# Minibinder mutations against a CENP-V/GFA domain-containing protein

A loop histidine, facing the binder's second helix, was the most distinctive residue of this site on a CENP-V/GFA domain-containing protein. Around it lay proline-rich loops, a phenylalanine and short stretches of strand bearing a glutamate and another histidine.

Target sequence: MWRAYPCCTAVLYGPMDSTVEPAPHLTGRCNCGAVQYEITAPLVSAGYCHCKRCQRRSGAGATANAVAQHGSVHILEGASALVAWDPGDGTFLKEFCGVCGSHLFARNPRDPFDRKVRLGPLDGDPGVRPARHSFAAYAPAWEPIAENGLPRFDERPPA

Starting minibinder, 71 residues: QSKKEKLIEEIFYDIYKFIAKNFPKSKQMKLYQFVSKKSKEMYKRKEDMSEEEILEAFEEILEEVIEKGKK

Co-folded model of the target and the binder:
Amino acid sequence: MWRAYPCCTAVLYGPMDSTVEPAPHLTGRCNCGAVQYEITAPLVSAGYCHCKRCQRRSGAGATANAVAQHGSVHILEGASALVAWDPGDGTFLKEFCGVCGSHLFARNPRDPFDRKVRLGPLDGDPGVRPARHSFAAYAPAWEPIAENGLPRFDERPPA
Amino acid sequence: QSKKEKLIEEIFYDIYKFIAKNFPKSKQMKLYQFVSKKSKEMYKRKEDMSEEEILEAFEEILEEVIEKGKK
């Protein structure tokens, strides 16, 4: 079906501008490698979440997550190894590797192309930096929030 | 995953890859943002579209990407 689309840029769209550089290819995986994925567009934004749920799920004082462009997260291997946990409150499903436990994504239950991704499992520099601290009121005393100048929101930040 | 969801996934994978290969980085972000918006719109409308209408919309989106990327 997609083969009906023109794939040859030289024929359909003319010669590429010689100054064009290939964009970095962003990939990630769980620790055991059963789940491997590609992100085909730059991440939109990133932030730290200090909520207690993130603490319990990660075992850390905060998690770093990014919003992906709609439809840009593609699971290359191991979709069957992903486990989705539903918090039961209408928020995103939490996806992790059922083999090794690595948390990878949060997925909109109504739109599977709308995902947030953990920064830690990415194979390289994500190209974004966390820009805020969400749920900062819940930061644990044993890991104080870094003095990095980022805005802090005691609860969910404004949209 | 439905047939329409698989088709949408394949289309937008191809469009995102096309942008990465064919435009300078200085133009790519606006093209990615445009395509992301179109991906969300198509996903919302998918039940009101035939597979042929989805493919026609893909061609229109790709033409717009090329036009925006030339500017």
């Amino acid at each position: 079906m997609w083969r009906a689309y023109p794939c040859c840029t030289a024929v359909l769209y003319g010669p590429m501008d010689s100054t064009v550089e290939p964009a970095p290819h962003l990939t990630g995986r769980c620790n055991c490698g059963a789940v491997q994925y590609e992100i085909t567009a730059p991440l939109v934004s990133a932030g730290y979440c200090h909520c207690k749920r993130c603490q319990r799920r990660s075992g850390a004082g905060a998690t770093a997550n990014a919003v992906a462009q709609h439809g840009s997260v593609h699971i290359l291997e191991g979709a069957s190894a992903l486990v989705a946990w539903d918090p039961g409150d209408g928020t995103f499903l939490k996806e992790f590797c059922g083999v090794c436990g690595s948390h990878l994504f949060a997925r909109n239950p109504r739109d599977p192309f709308d995902r947030k991704v953990r920064l830690g499992p990415l194979d390289g520099d994500p190209g974004v930096r966390p820009a805020r601290h969400s749920f900062a009121a819940y930061a644990p005393a044993w890991e104080p929030i870094a003095e990095n100048g980022l805005p802090r929101f005691d609860e969910r930040p404004p949209a | 995953q439905s047939k329409k969801e698989k088709l949408i996934e394949e289309i937008f994978y191809d469009i995102y890859k096309f942008i990465a290969k064919n435009f300078p980085k200085s133009k790519q972000m606006k093209l990615y943002q445009f395509v992301s918006k179109k991906s969300k719109e198509m996903y919302k409308r998918k039940e009101d579209m035939s597979e042929e209408e989805i493919l026609e919309a893909f061609e229109e989106i790709l033409e717009e990407v090329i036009e925006k990327g030339k500017k």

All structures were predicted, and every binding outcome was computed from them rather than measured. A script chose the mutations, making each variant from the best design so far, called the baseline.

Initially, binder helix 1 laid I8 and E9 against target F113, Y13 and K17 against target E38, and Y16 across target T40, A41, G71 and S72. Helix 2 placed M29 and Y32 on target P42, and S36, S39, K40 and Y43 around target H70. Helix 3 touched the target's N-terminal stretch.

## 1. Y13R

The Y13R variant was a better predicted binder than the starting design. On helix 1, the tyrosine had hydrogen-bonded to target E38 and packed against T40 and H74. Arginine gave up T40 but kept H74 and formed a salt bridge with E38, a charge pairing that plausibly explains the gain. The pose also shifted: binder E9 gained a hydrogen bond to target H74, while some contacts with the target's N-terminal stretch disappeared. Y13R was carried forward.

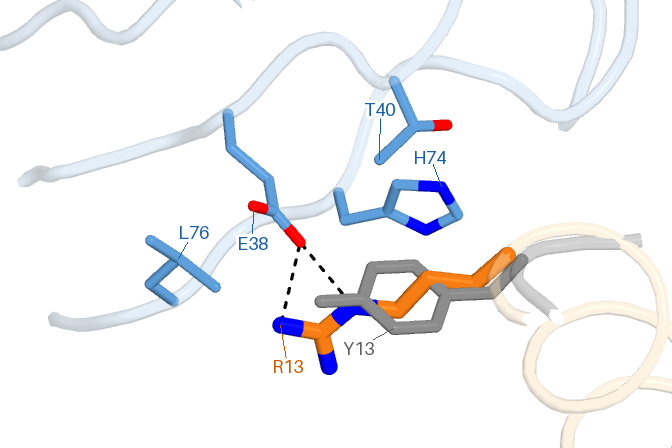
Y13R beside target E38, T40, H74 and L76, with the old side chain in gray, the new one in orange and target residues in blue. Each close-up shows one of several predicted models, with close polar atoms joined by dashes; the text goes by what most predictions agree on, which may be fewer bonds.

## 2. E5M and M29F

E5M with M29F gave a worse binder in the prediction. Early in helix 1, methionine packed against target P112 and F113, which the glutamate had only grazed, and binder Y43 gained a hydrogen bond to the backbone of target R110. On helix 2, however, phenylalanine lost the hold that M29 had on target P22 and P42. That loss may have outweighed the gains, and the baseline stayed.

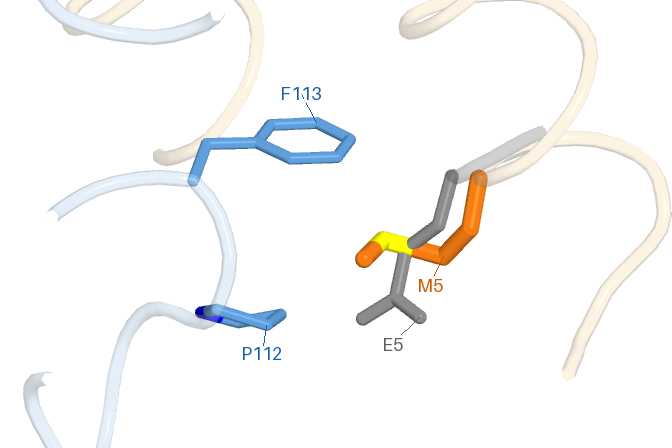
E5M beside target P112 and F113.

## 3. K25P and Y32Q

For the K25P and Y32Q variant, predicted affinity fell sharply, and the complex could not be modelled with confidence. Binder K25 had made no lasting target contact, but proline could have distorted helix 2. Glutamine removed the ring that had covered target A41 and P42. Either mutation could have been responsible, and neither was kept.

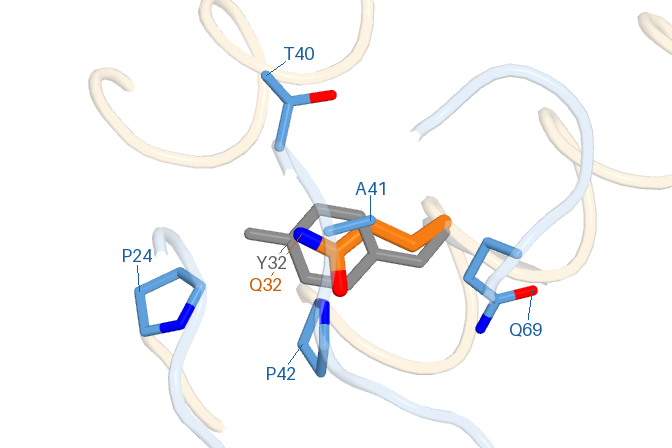
Y32Q overlaid on the baseline pose, near target P24, T40, A41, P42 and Q69.

## 4. K37Q and S39D

The K37Q and S39D variant was predicted to bind far worse than the baseline. Position 37 on helix 2 stayed clear of the target. Aspartate kept the serine's hydrogen bond and packing with target H70 and added a bond to the backbone of G71, which binder Y16 stopped touching. These contacts did not explain so large a drop, though sheltering a charge from water may have been costly. Both mutations were dropped.

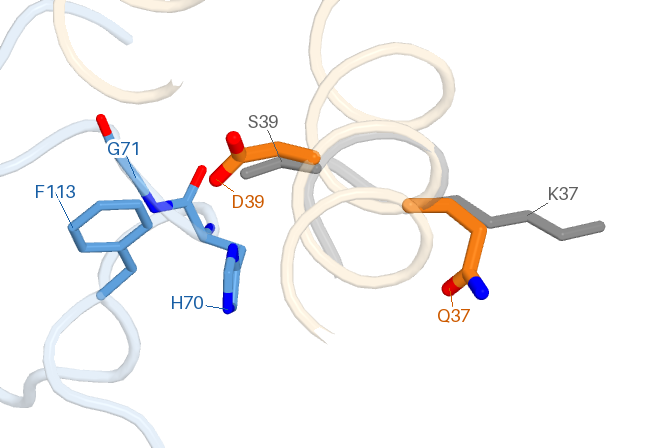
S39D and K37Q, shown with target H70, G71 and F113.

## 5. S39L

S39L produced a much weaker predicted binder and was discarded. Leucine could not replace the serine's hydrogen bond to target H70 and hardly reached that residue. The binder shifted, bringing its F12 against target H70, G71 and F113, but losing the hydrogen bonds from E9 to target H74 and from the K40 backbone to target H70. A bulky nonpolar group seemed poorly suited to this polar spot.

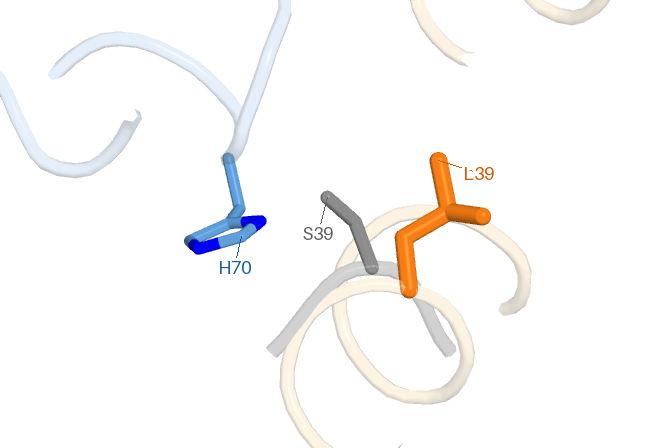
S39L beside target H70, with the old binder overlaid on the new pose.

## 6. A20I

With A20I, computed affinity fell steeply, so the alanine stayed. This helix 1 residue had only brushed target P24, whereas isoleucine packed against it. No lost contact accounted for the result; the branched side chain may have crowded the loop or suited the helix less well.

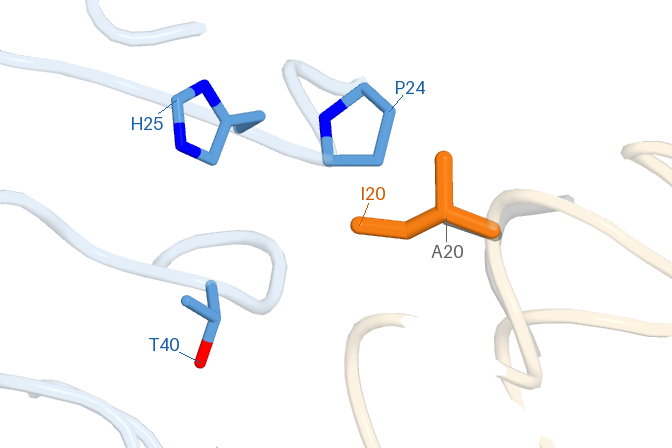
A20I near target P24, H25 and T40.

## 7. I8M and Y43A

The I8M and Y43A variant was predicted to bind about as well as the baseline, which was retained. Methionine packed on target F113 as isoleucine had. Alanine gave up the tyrosine's packing across target D111, P112 and F113, leaving only glancing contacts. Binder E5 came to rest on F113, while E9 lost both F113 and its bond to target H74. Either the ring at 43 was dispensable here or other changes compensated.

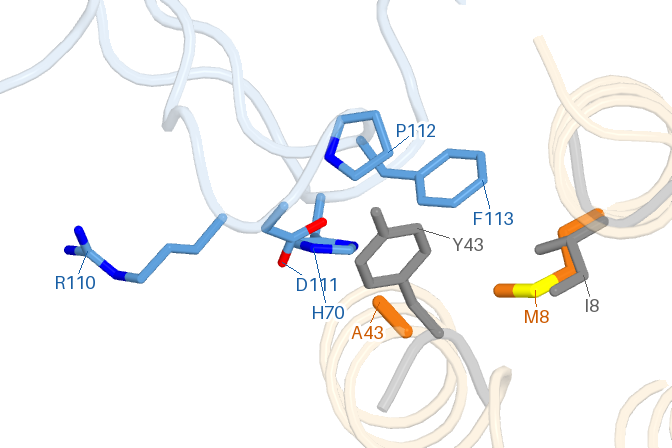
Y43A and I8M, shown with target H70 and the loop from R110 to F113.

## 8. Y32F and Y43R

Y32F with Y43R made a far poorer predicted binder, with no reliable pose, and was set aside. Phenylalanine removed only the hydroxyl from the ring that had lain on target A41 and P42. Arginine put a positive charge where the other helix 2 tyrosine had covered target D111, P112 and F113. Repulsion from nearby target R110 was conceivable, but the two effects could not be separated.

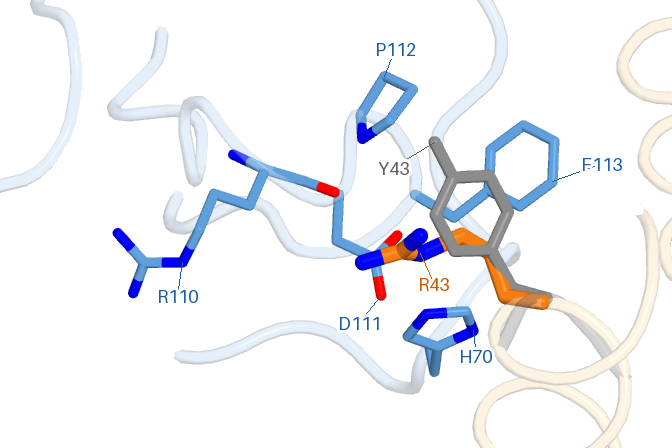
Y43R overlaid on the baseline pose, near target H70 and R110 to F113.

## 9. Y32F and Y43L

For the Y32F and Y43L variant, modelled affinity dropped heavily. The pose shifted, with phenylalanine still on target A41 and P42, while leucine held F113 but lost D111 and P112. Since alanine at 43 had been tolerated alongside I8M, suspicion fell on Y32F, although the contacts showed no role for the missing hydroxyl. Both tyrosines stayed.

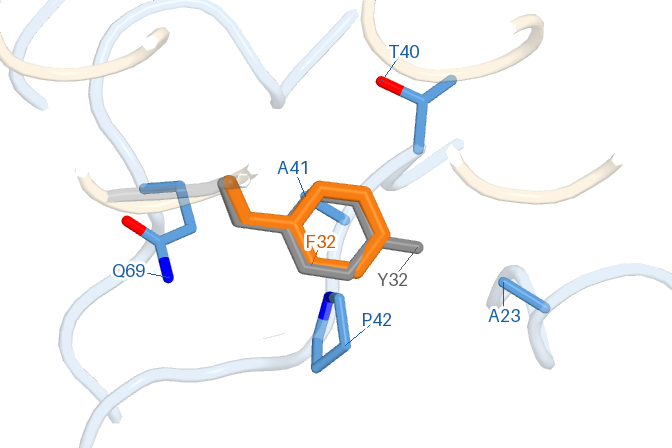
Y32F near target A23, T40, A41, P42 and Q69, with the old binder overlaid on the new pose.

## 10. E9R and S36K

The E9R and S36K variant was a much worse predicted binder than the baseline, and its placement was uncertain. Binder E9 had hydrogen-bonded to target H74 and packed on F113, while S36 had bonded to target Q69 and the H70 backbone. Long, positive side chains may have disrupted either set of contacts. Neither mutation was adopted.

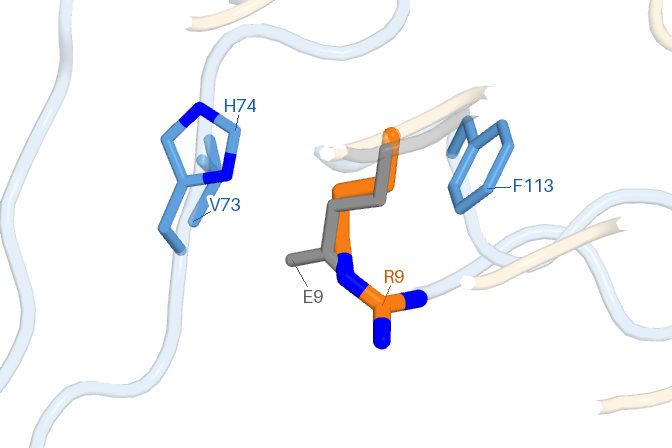
E9R overlaid on the baseline pose, near target V73, H74 and F113.

## 11. M29A and K40A

M29A with K40A gave a weaker predicted binder, in a shifted pose. Alanine at 40 preserved both the packing and the backbone hydrogen bond to target H70. Alanine at 29 no longer reached target P22 and P42. As with M29F, losing the methionine's fit against these prolines was the likelier cause. The baseline was unchanged.

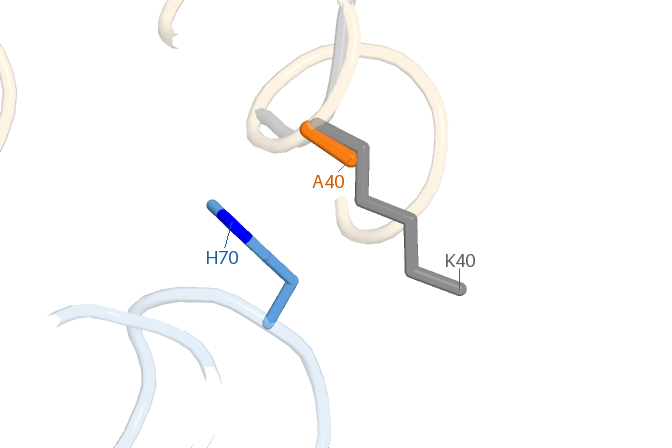
K40A beside target H70, with the old binder overlaid on the new pose.

## 12. F12V and S39N

With F12V and S39N, predicted affinity rose above the baseline. On helix 1, valine packed against target G71, which phenylalanine had only skimmed and binder Y16 now released. Asparagine kept the hydrogen bond to target H70 without the serine's packing. Binder Y43 gained contact with H70, while K40 lost its backbone bond there and K17 left target T40.

A compact residue may have fitted better against the glycine, and a neutral amide offered hydrogen bonding without aspartate's charge. Neither mutation was tested alone, and both were carried forward.

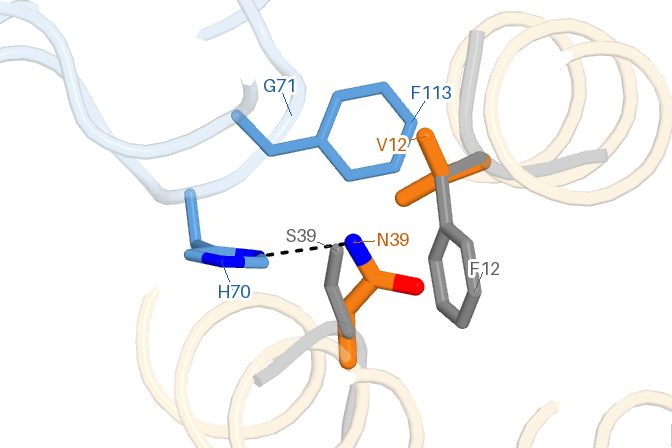
S39N and F12V, shown with target H70, G71 and F113.

## 13. E9D and S36A

The E9D and S36A variant was expected to bind worse than the new baseline and was not kept. The shorter aspartate retained the hydrogen bond to target H74 and the F113 contact, but stopped packing on H74. Alanine still touched target Q69 and H70 without the serine's hydrogen bonds. The pose shifted, restoring the K17 and K40 contacts just lost but taking binder M29 off target P22 and Y43 off H70. Shorter reach or lost bonds could each have contributed.

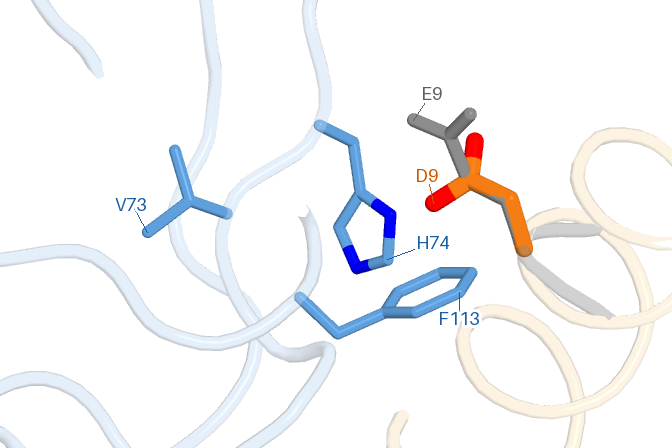
E9D near target V73, H74 and F113, with the old binder overlaid on the new pose.

## 14. I8M and I11A

I8M with I11A gave a better predicted binder and became the baseline. Methionine took over the packing on target F113, and neighboring position 11 had no steady contact before or after. Binder K17 regained target T40 and K40 regained its backbone bond to target H70, while Y43 left H70. Flexible methionine and helix-favoring alanine may have seated helix 1 better, but their shares were unresolved.

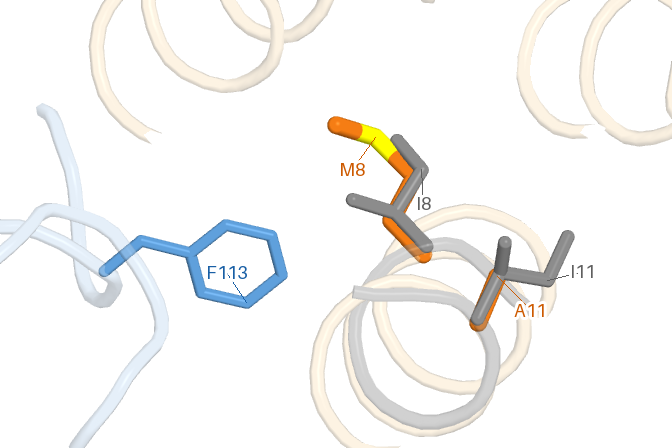
I8M and I11A, shown with target F113.

## 15. Y32L and Y43L

For the Y32L and Y43L variant, computed affinity fell a long way, and no trustworthy pose emerged. Leucines replaced the flat rings that had covered target A41 and P42 and the loop from D111 to F113. Every replacement of binder Y32 had now fared badly, though always beside a second mutation. The baseline stood.

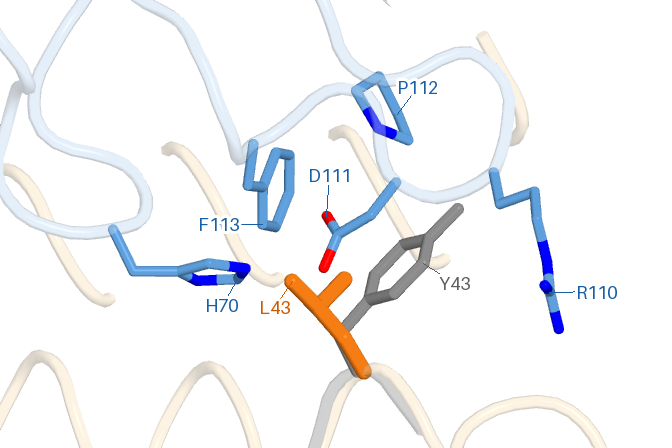
Y43L overlaid on the baseline pose, near target H70 and R110 to F113.

## 16. K40F

The K40F variant was about as good a predicted binder as the baseline. Phenylalanine, like lysine and alanine before it, packed on target H70 and hydrogen-bonded to it through the binder's backbone. This contact apparently depended little on the side chain, and lysine was retained.

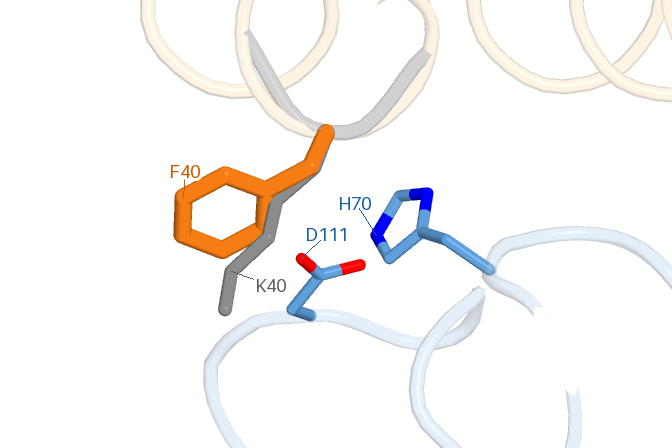
K40F beside target H70 and D111.

## 17. E10K and S36A

E10K with S36A brought essentially no change in predicted binding and was not carried forward. Position 10 on helix 1 stayed off the target. Alanine at 36 again lost the hydrogen bonds to target Q69 and H70 while packing on both. Those bonds therefore looked dispensable, pointing to E9D in variant 13, although the baseline had changed and E10K might have compensated.

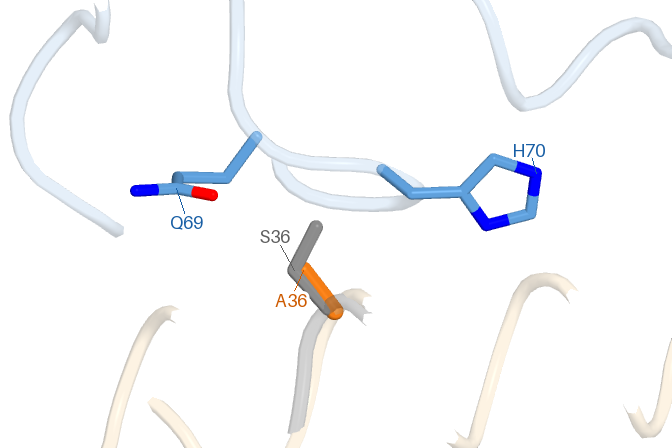
S36A beside target Q69 and H70.

## 18. R13E and Y43A

With R13E and Y43A, predicted affinity fell sharply, leaving no dependable pose. Glutamate replaced the arginine that had paired with target E38, and alanine removed the ring from target D111, P112 and F113. Because Y43A had been tolerated in variant 7, repulsion between the two glutamates was the more plausible cause. Both mutations were discarded.

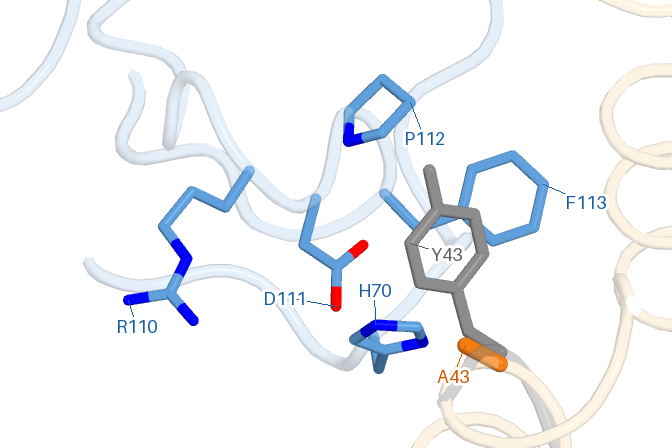
Y43A overlaid on the baseline pose, near target H70 and R110 to F113.

## 19. E5I and E9L

The E5I and E9L variant was predicted to bind less well than the baseline, which was kept. Isoleucine packed on target P112 and F113, where the glutamate had made only slight contact, and binder Y43 again bonded to the backbone of target R110. Leucine at 9 packed on target H74 and F113 but could not hydrogen-bond to H74. The extra nonpolar contact may not have repaid that loss.

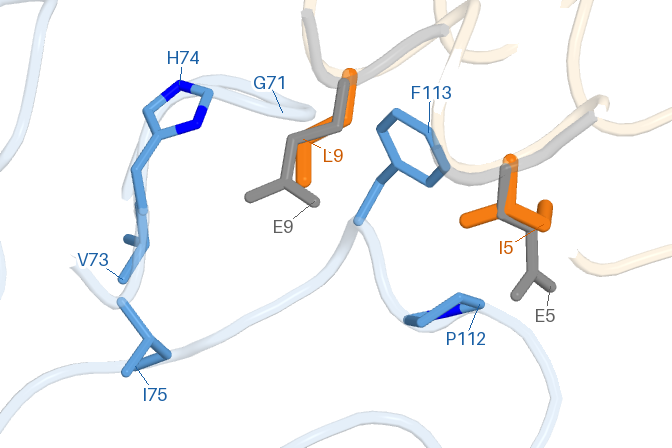
E9L and E5I, shown with target G71, V73, H74, I75, P112 and F113.

## What the predictions favored

The best design was variant 14, carrying I8M, I11A, F12V, Y13R and S39N. It had a confidently modelled interface and was predicted to bind far better than the start.

Final sequence: QSKKEKLMEEAVRDIYKFIAKNFPKSKQMKLYQFVSKKNKEMYKRKEDMSEEEILEAFEEILEEVIEKGKK

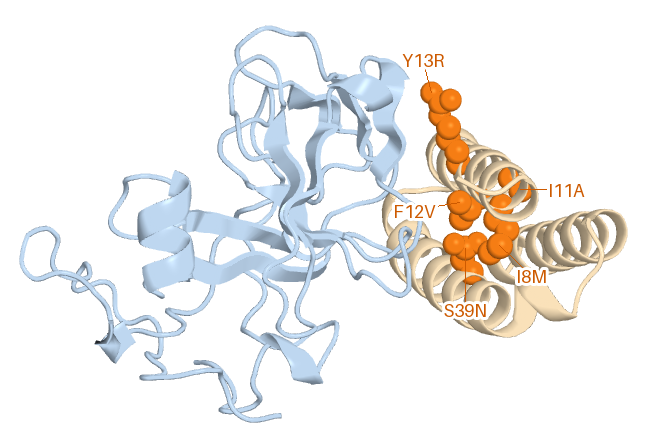
The final complex, with the target in pale blue, the binder in pale orange and side chains that differ from the start as orange spheres.

On helix 1, the predictions favored positive charge facing target E38, supplied by R13 and K17, and a full-length glutamate at 9 reaching target H74. Binder M8 and V12 provided nonpolar cover for target F113 and G71. Binder Y16 spanned target T40, A41 and S72 but was never mutated.

On helix 2, they favored methionine at 29 and tyrosine at 32 against the target's P42 patch, though both were only replaced in double mutants. Beside target H70, they favored a compact, neutral hydrogen-bonding residue at 39 and a small one at 36. Position 40 was permissive, and tyrosine remained the safest choice at 43.

The clearest things to avoid were leucine at 39 and isoleucine at 20, each heavily penalized alone. Paired mutations also argued against negative charge at 13 or 39, long positive side chains at 9 and 36, and proline at 25. Added nonpolar packing at 5 never came with a predicted gain.